How does a small protein hold on to a surface that mixes an exposed β-strand, greasy side chains and charges of both signs? It has to satisfy backbone hydrogen bonds, cover nonpolar patches and find suitable partners for the charges, all at once. That is the problem posed by this site on a zeta toxin domain-containing protein from Leucobacter.

The target sequence: MTDLAAFPARSSVFVDESKAREFILAASFTSSSSHAETNQKLRGLVRRGQRRIHFKSESDSSRKRLLSEMAALDVTAQVYIAPHQVPAAARTQCLEHLIDDLVDSSASRLILERDESVQVSDRRVIRARLDQRNYRRSLSYDHASPHEYPLLWVSDAVAWCCQAGGDWRRRSEPLIGGVVRLAE

The starting design, a 71-residue minibinder: RFYTVEFGPSLTLEVREVNGVRTYRVVVDDGTSSPLYPLGDNPKNEKNLRLVRRYQKDPRALRKLRRYLRL

A model of the two together, with the target as the first chain:
């Protein structure tokens, strides 16, 4: 196992996207020993009356507080960027590299934020790549609503900050394990 | 195929993959780069990669990394 493994062995990885000027996937994880505690702490950050954190809907002061709170937790995100393709092709390219990283890392589970517009194509891309890597039986994957898995909120925040750039990108850097930039 | 992996503002790996064989070089923010190294289970490669990871946690380690990689 290499020191550059993007994810811990047997990890569960939680994915969200941002698609404006660039297509960005953020894939977050925590150690298995910290999972329940980390989830509890993330749920404690949700504003009164809400079921999840939606970073785009927060004020700037709340966003800064949230990034600071998340950075104090045992959470990390790997980021994938494909800068100049149509969104569907960019998504495919990022998903395939993510799958390669999951296989190379011996990860066990992939959870993507549910988006019915891409759910069928996601399933097709993921299955095809796992088959090519002889890893189909070793990785489970599913789509989920954000309220089900707090680590999706970390991915949401990181993807948003990377898209925004500048000071937001700098504030998110403590959460980022690495940024993969894919070539055309 | 070719891609980069950024580890903070000052350090990037350039990775090439040809026929399942991956090589990489380390590039620092002034544009200088290391020789190409094979990416895989190799004691010398593992030491290089541990130093890259250490830089991510402590940017002051960049000077030590440059000296080790002869950058």
């Amino acid at each position: 196992m290499t020191d550059l493994a993007a994810f811990p062995a047997r990890s569960s990885v939680f994915v969200d996207e941002s698609k404006a000027r660039e297509f960005i996937l953020a894939a977050s994880f925590t150690s298995s020993s910290s999972h329940a505690e980390t989830n509890q702490k993330l749920r404690g950050l949700v504003r009164r009356g809400q079921r999840r954190i939606h970073f785009k809907s927060e004020s700037d002061s709340s966003r800064k507080r949230l990034l600071s709170e998340m950075a104090a937790l045992d959470v990390t995100a790997q980021v994938y960027i494909a800068p100049h393709q149509v969104p569907a092709a960019a998504r495919t390219q990022c998903l395939e590299h993510l799958i390669d990283d999951l296989v190379d890392s011996s990860a066990s589970r992939l959870i993507l934020e549910r988006d019915e517009s891409v759910q069928v194509s996601d399933r097709r891309v993921i299955r095809a790549r796992l088959d090519q890597r002889n890893y189909r039986r070793s990785l489970s994957y599913d789509h989920a609503s954000p309220h089900e898995y707090p680590l999706l909120w970390v991915s949401d925040a990181v993807a948003w900050c990377c898209q925004a750039g500048g000071d937001w990108r700098r504030r998110s850097e403590p959460l980022i394990g690495g940024v993969v930039r894919l070539a055309e | 195929r070719f891609y980069t992996v950024e580890f903070g503002p000052s350090l990037t790996l350039e990775v090439r993959e040809v026929n399942g064989v991956r090589t990489y070089r380390v590039v620092v923010d002034d544009g200088t780069s290391s020789p190409l190294y094979p990416l895989g289970d190799n004691p010398k490669n593992e030491k290089n990669l541990r130093l890259v990871r250490r830089y991510q946690k402590d940017p002051r380690a960049l000077r030590k990394l440059r000296r080790y990689l002869r950058l």

All structures and binding changes here are computed, not measured. In the starting model, the binder's first strand pairs with the target strand running from Val179 to Ala183, while a binder helix lies against the target's N-terminal loop. Every swap is made in the binder, and each mutant is built from and compared with the best design so far.

Q: What happens with Leu36→Pro and Asp41→Pro?

A: The pair is predicted to improve binding. Both sit in loops. Asp41 only grazes the target's Met1 and Thr2, and neither proline makes a lasting contact. Proline restricts the backbone, so stiffer loops may help, but the contacts offer no explanation. Both swaps carry forward.

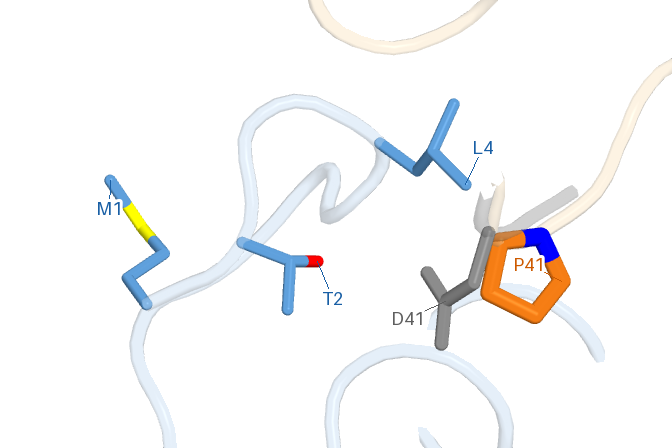
Asp41→Pro near the target's Met1, Thr2 and Leu4, with the old side chain gray, the new one orange and target residues blue. Throughout, dashed lines are the polar contacts of just the one model drawn; only those that persist from model to model count as bonds in the text.

Q: How about Phe2→Leu, Glu6→Lys and Pro41→Met?

A: This mutant scores far below the best design so far, and the model cannot place it reliably. Glu6, on the first strand, had formed salt bridges with the target's Arg169 and Arg181, so a lysine would face two like charges. That is a plausible cause, though Phe2, which lay against the target's Ala183, changes too, as does the loop proline.

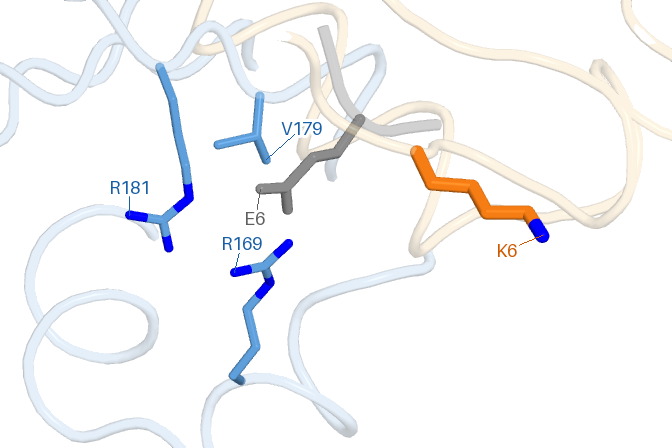
Glu6→Lys laid onto the earlier design's pose, beside the target's Arg169, Val179 and Arg181.

Q: What do Glu6→Asp and Arg22→Gln do?

A: They are predicted to weaken binding sharply. Asp6 keeps the backbone hydrogen bond to the target's Val179 but loses the packing there and both salt bridges. Being one carbon shorter, it probably cannot reach the arginines. On the third strand, Gln22 gives up a salt bridge to the target's Asp104, and binder Arg1 also lets go of the target's Asp100, so the blame may be shared.

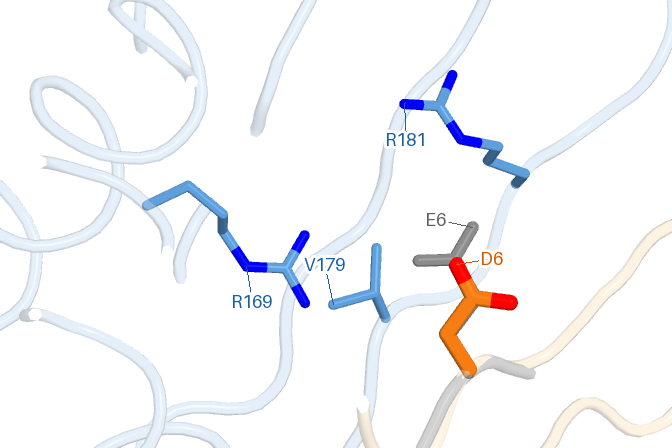
Glu6→Asp with the target's Arg169, Val179 and Arg181.

Q: And Arg1→Met, Glu46→Arg and Leu49→Val?

A: The calculation disfavors them. In the first helix, Arg46 gains a salt bridge to the target's Asp3, and Val49 covers the target's Asp3 and Leu4 as leucine did. But neutral Met1 cannot pair with the target's Asp100, and binder Arg22 loses its bridge to Asp104. Those losses may outweigh the gain.

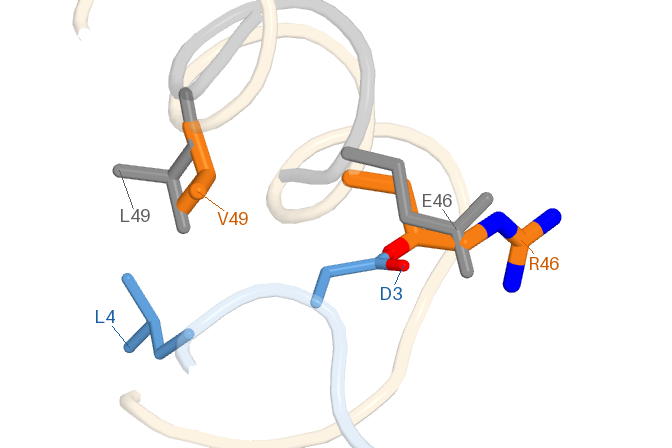
Leu49→Val and Glu46→Arg beside the target's Asp3 and Leu4.

Q: What comes of Glu6→Leu with Phe7→Tyr?

A: Predicted binding is badly impaired, and no dependable pose emerges. Phe7 had only brushed the target's Gly177, whereas leucine removes the charge that engaged its Arg169 and Arg181. All three replacements of Glu6 so far point to a need for both charge and reach, though each came with other swaps.

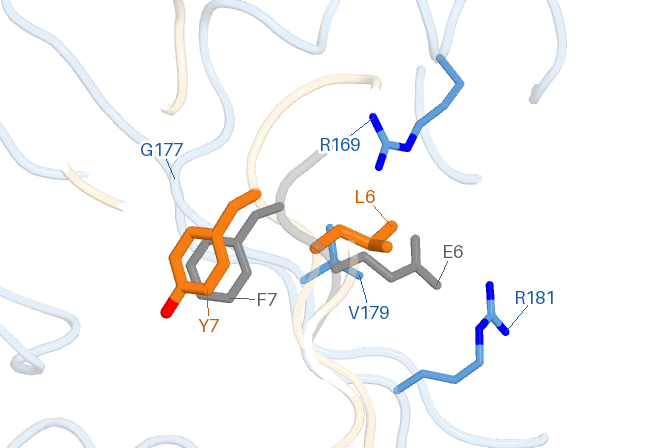
Glu6→Leu and Phe7→Tyr with the target's Arg169, Gly177, Val179 and Arg181.

Q: How do Tyr3→Val, Arg22→Val and Arg50→Met fare?

A: They score far lower, leaving the binder's position uncertain. On the first strand, Tyr3 had rested against the target's His97 and Leu182, a span that valine is probably too small to cover. Val22 also cannot form arginine's salt bridge to the target's Asp104. Arg50 had no persistent contact to lose.

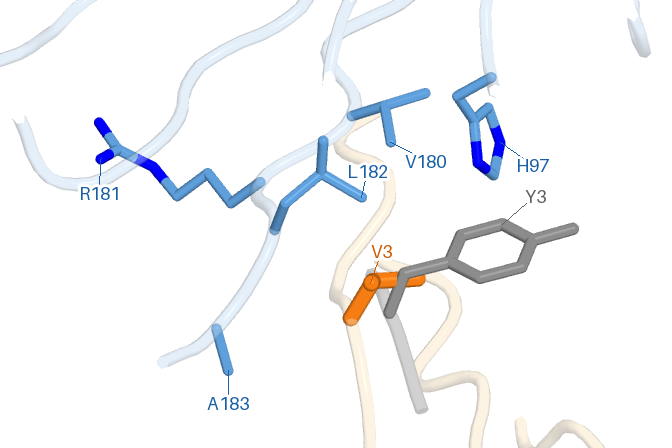
Tyr3→Val with the target's His97, Val180 and Leu182.

Q: What does Ser34→Val do on its own?

A: It is predicted to strengthen binding. Neither side chain at this loop position keeps contact with the target, but the binder shifts. Its Val5 and Phe7 settle against the target's Gly178, and its Tyr24 against Leu4. Meanwhile binder Leu49 leaves the target's Leu4, and binder Gln56 loses a hydrogen bond to the Gly177 backbone. The benefit appears indirect, and Val34 carries forward.

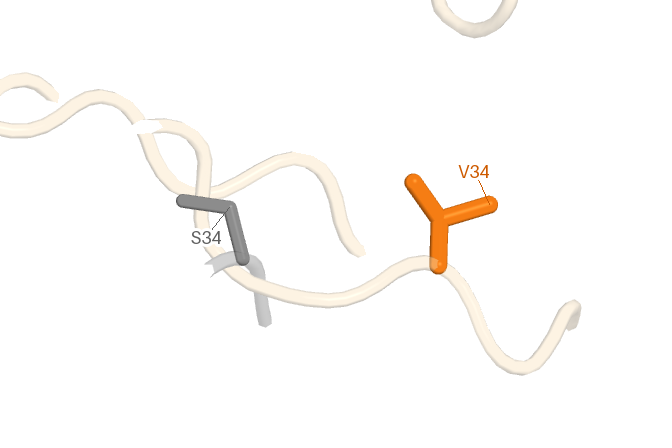
Ser34→Val, with the old binder laid onto the new pose and no target residue close enough to draw.

Q: What about Tyr3→Trp, Thr4→Gln and Arg60→Gly?

A: The mutant scores about level, so it is not kept. Trp3 retains the contacts with the target's His97 and Leu182 and adds Val180, suggesting room for a larger ring. Gln4 preserves the hydrogen bond to the target's Arg181, which runs between backbones and needs no particular side chain. Gly60, in the second helix, gives up only a glancing touch on the target's Pro174.

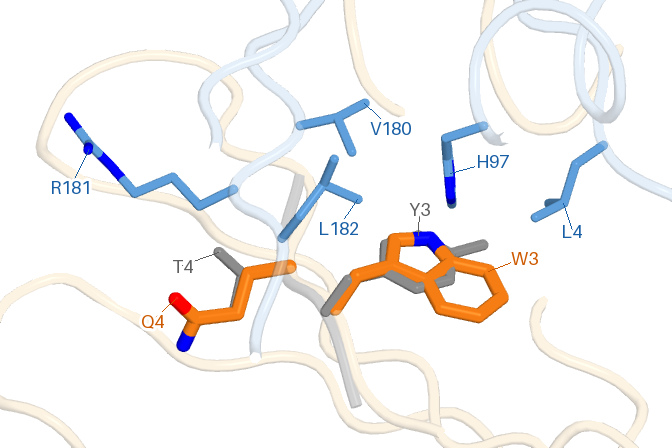
Tyr3→Trp and Thr4→Gln with the target's His97, Val180, Arg181 and Leu182.

Q: What is the effect of Val5→Ala, Arg67→Gln and Leu69→Ala?

A: They are strongly disfavored by the calculation, which finds no convincing placement. Val5 had nestled against the target's Gly178 and Val180, and alanine may leave a gap there. Arg67 and Leu69, in the second helix, had only marginal contacts, but they could matter to the binder's own fold.

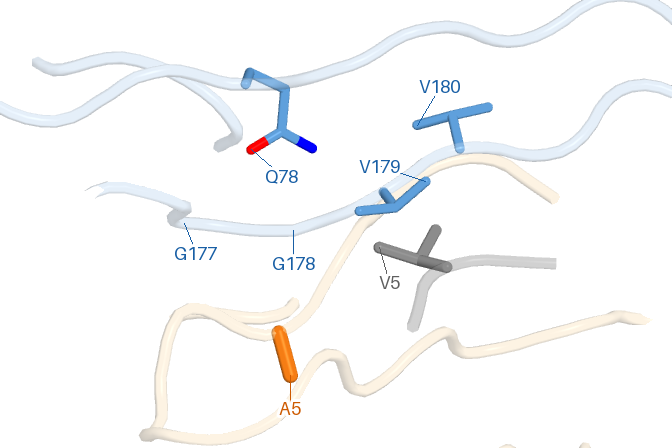
Val5→Ala laid onto the earlier design's pose, near the target's Gly178, Val179 and Val180.

Q: How does Phe2→Tyr compare?

A: Predicted binding hardly moves. Phe2's backbone hydrogen bond to the target's Ala183 gives way to a light touch, while binder Tyr3 picks up the target's Val180. This end of the strand seems to tolerate small adjustments. Phe2 stays.

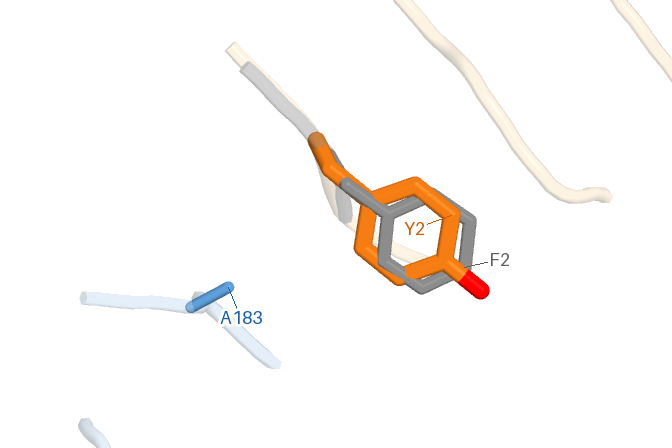
Phe2→Tyr beside the target's Ala183.

Q: And Arg16→Thr?

A: The calculation is essentially indifferent. Neither side chain at this second-strand position engages the target. Elsewhere, binder Tyr3 reaches the target's Val180, and binder Arg22 salt-bridges to Asp3 and leans on Leu4, yet these extra contacts bring no clear benefit. The swap is dropped.

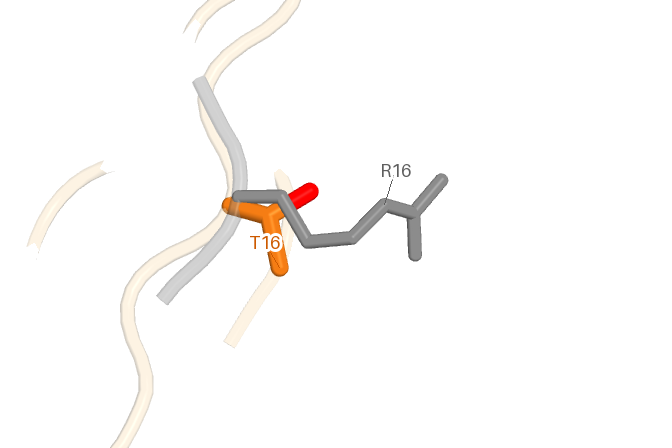
Arg16→Thr, with no target residue near enough to show.

Q: What follows from Val18→Glu, Arg50→Glu and Tyr55→Arg?

A: This mutant scores above the best design so far. Position 18 is on the second strand and the other two are in the first helix. None holds a contact with the target before or after, so contacts leave the result unexplained. The altered surface charge might help the fold or the long-range electrostatics. All three carry forward, with no way to divide the credit.

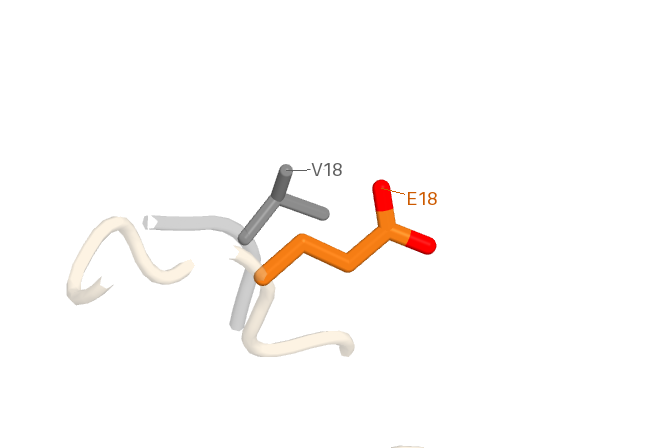
Val18→Glu, with no target residue within drawing range.

Q: What happens with Tyr3→Gln alone?

A: It is predicted to impair binding severely. Gln3 still lies against the target's His97 and even hydrogen-bonds to it, but it abandons Val180 and Leu182. Binder Arg70 also loses a hydrogen bond to the target's Asp104 backbone. Together with the valine and tryptophan mutants, this suggests that the patch needs a broad ring, for which one polar contact is a poor substitute.

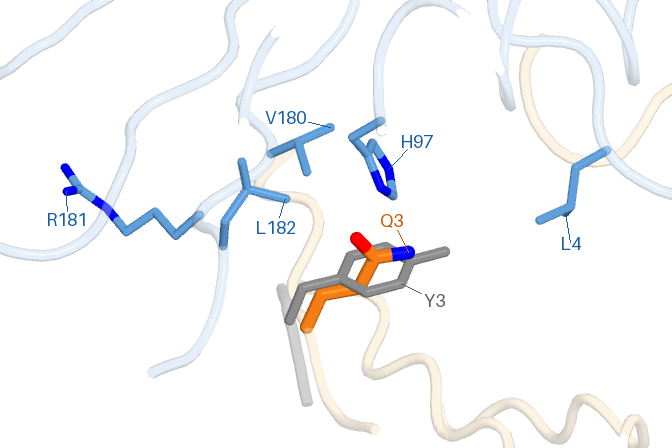
Tyr3→Gln with the target's His97, Val180 and Leu182.

Q: How does Arg70→Pro do?

A: It scores below the best design so far. From the binder's tail, Arg70 hydrogen-bonds to the target's backbone at Thr2, Leu4 and Asp104, and to Thr2's side chain. Proline rests against the target's Leu4 and Ala5 but has no hydrogen to donate, and losing that network is the likely cost.

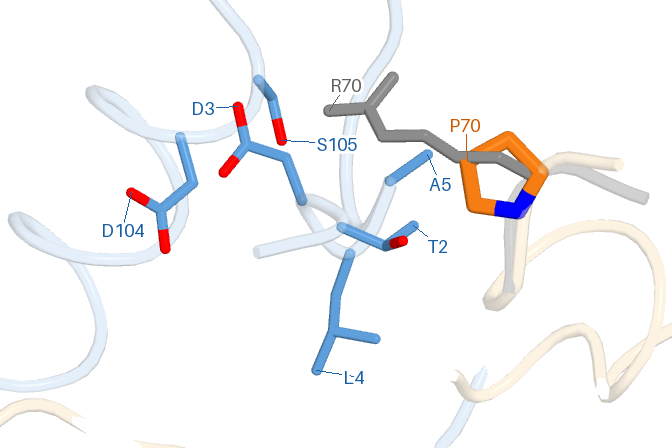
Arg70→Pro among the target's Thr2, Leu4, Ala5 and Asp104.

Q: What about Leu69→Lys?

A: The swap is predicted to weaken binding. Leu69 only skims the target's Asp3 and Leu4, while lysine forms a salt bridge with the first and presses against the second. These gains do not explain the decline. Perhaps leucine supports the binder's own packing, which would also fit the earlier mutant carrying alanine here.

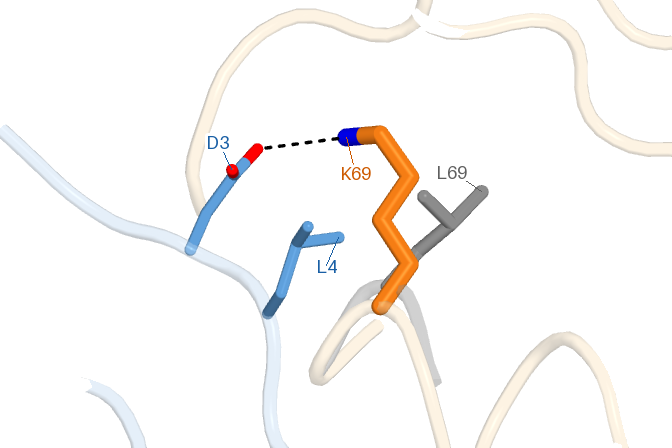
Leu69→Lys beside the target's Asp3 and Leu4.

The best design overall carries Val18→Glu, Ser34→Val, Leu36→Pro, Asp41→Pro, Arg50→Glu and Tyr55→Arg. It scores far above the start and has a confidently predicted interface, although none of these six residues makes a sustained contact with the target.

Its sequence: RFYTVEFGPSLTLEVREENGVRTYRVVVDDGTSVPPYPLGPNPKNEKNLELVRRRQKDPRALRKLRRYLRL

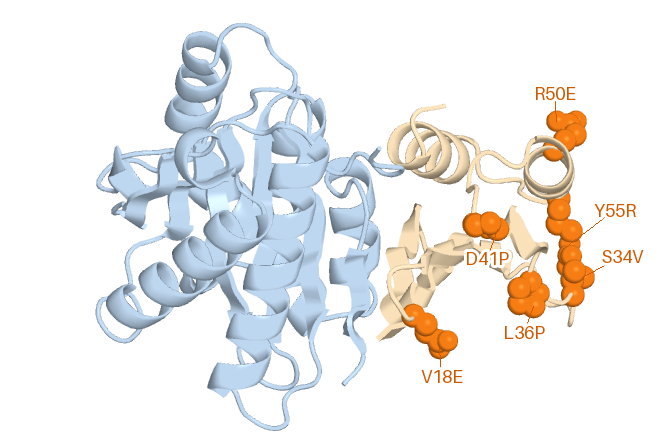
The final complex, with the target pale blue, the binder pale orange and side chains that differ from the start as orange spheres.

So what does this target want? The predictions favor a binder strand whose positions 2, 4 and 6 pair with the target's backbone at Ala183, Arg181 and Val179. That strand does best with a large aromatic at position 3 to cover the target's His97, Val180 and Leu182. Mutants with several swaps also point, less firmly, to valine at 5 against the target's Gly178 and Val180, glutamate at 6 for its Arg169 and Arg181, and arginine at 1 for its Asp100.

Beyond the strand, the calculation favors Arg70 as a hydrogen-bond donor to the target's backbone, with leucine beside it at 69. Binder Tyr24 and Tyr68 also cover the target's N-terminal loop, and binder Lys64 pairs with its Glu173, though these three are untested.

The predictions argue against a small or flexible polar side chain at 3, a shortened, neutral or positive one at 6, and proline at 70. A new salt bridge to the target's Asp3 is not enough to raise predicted binding. The gains here come from keeping the main contacts and adjusting the loops and surface around them.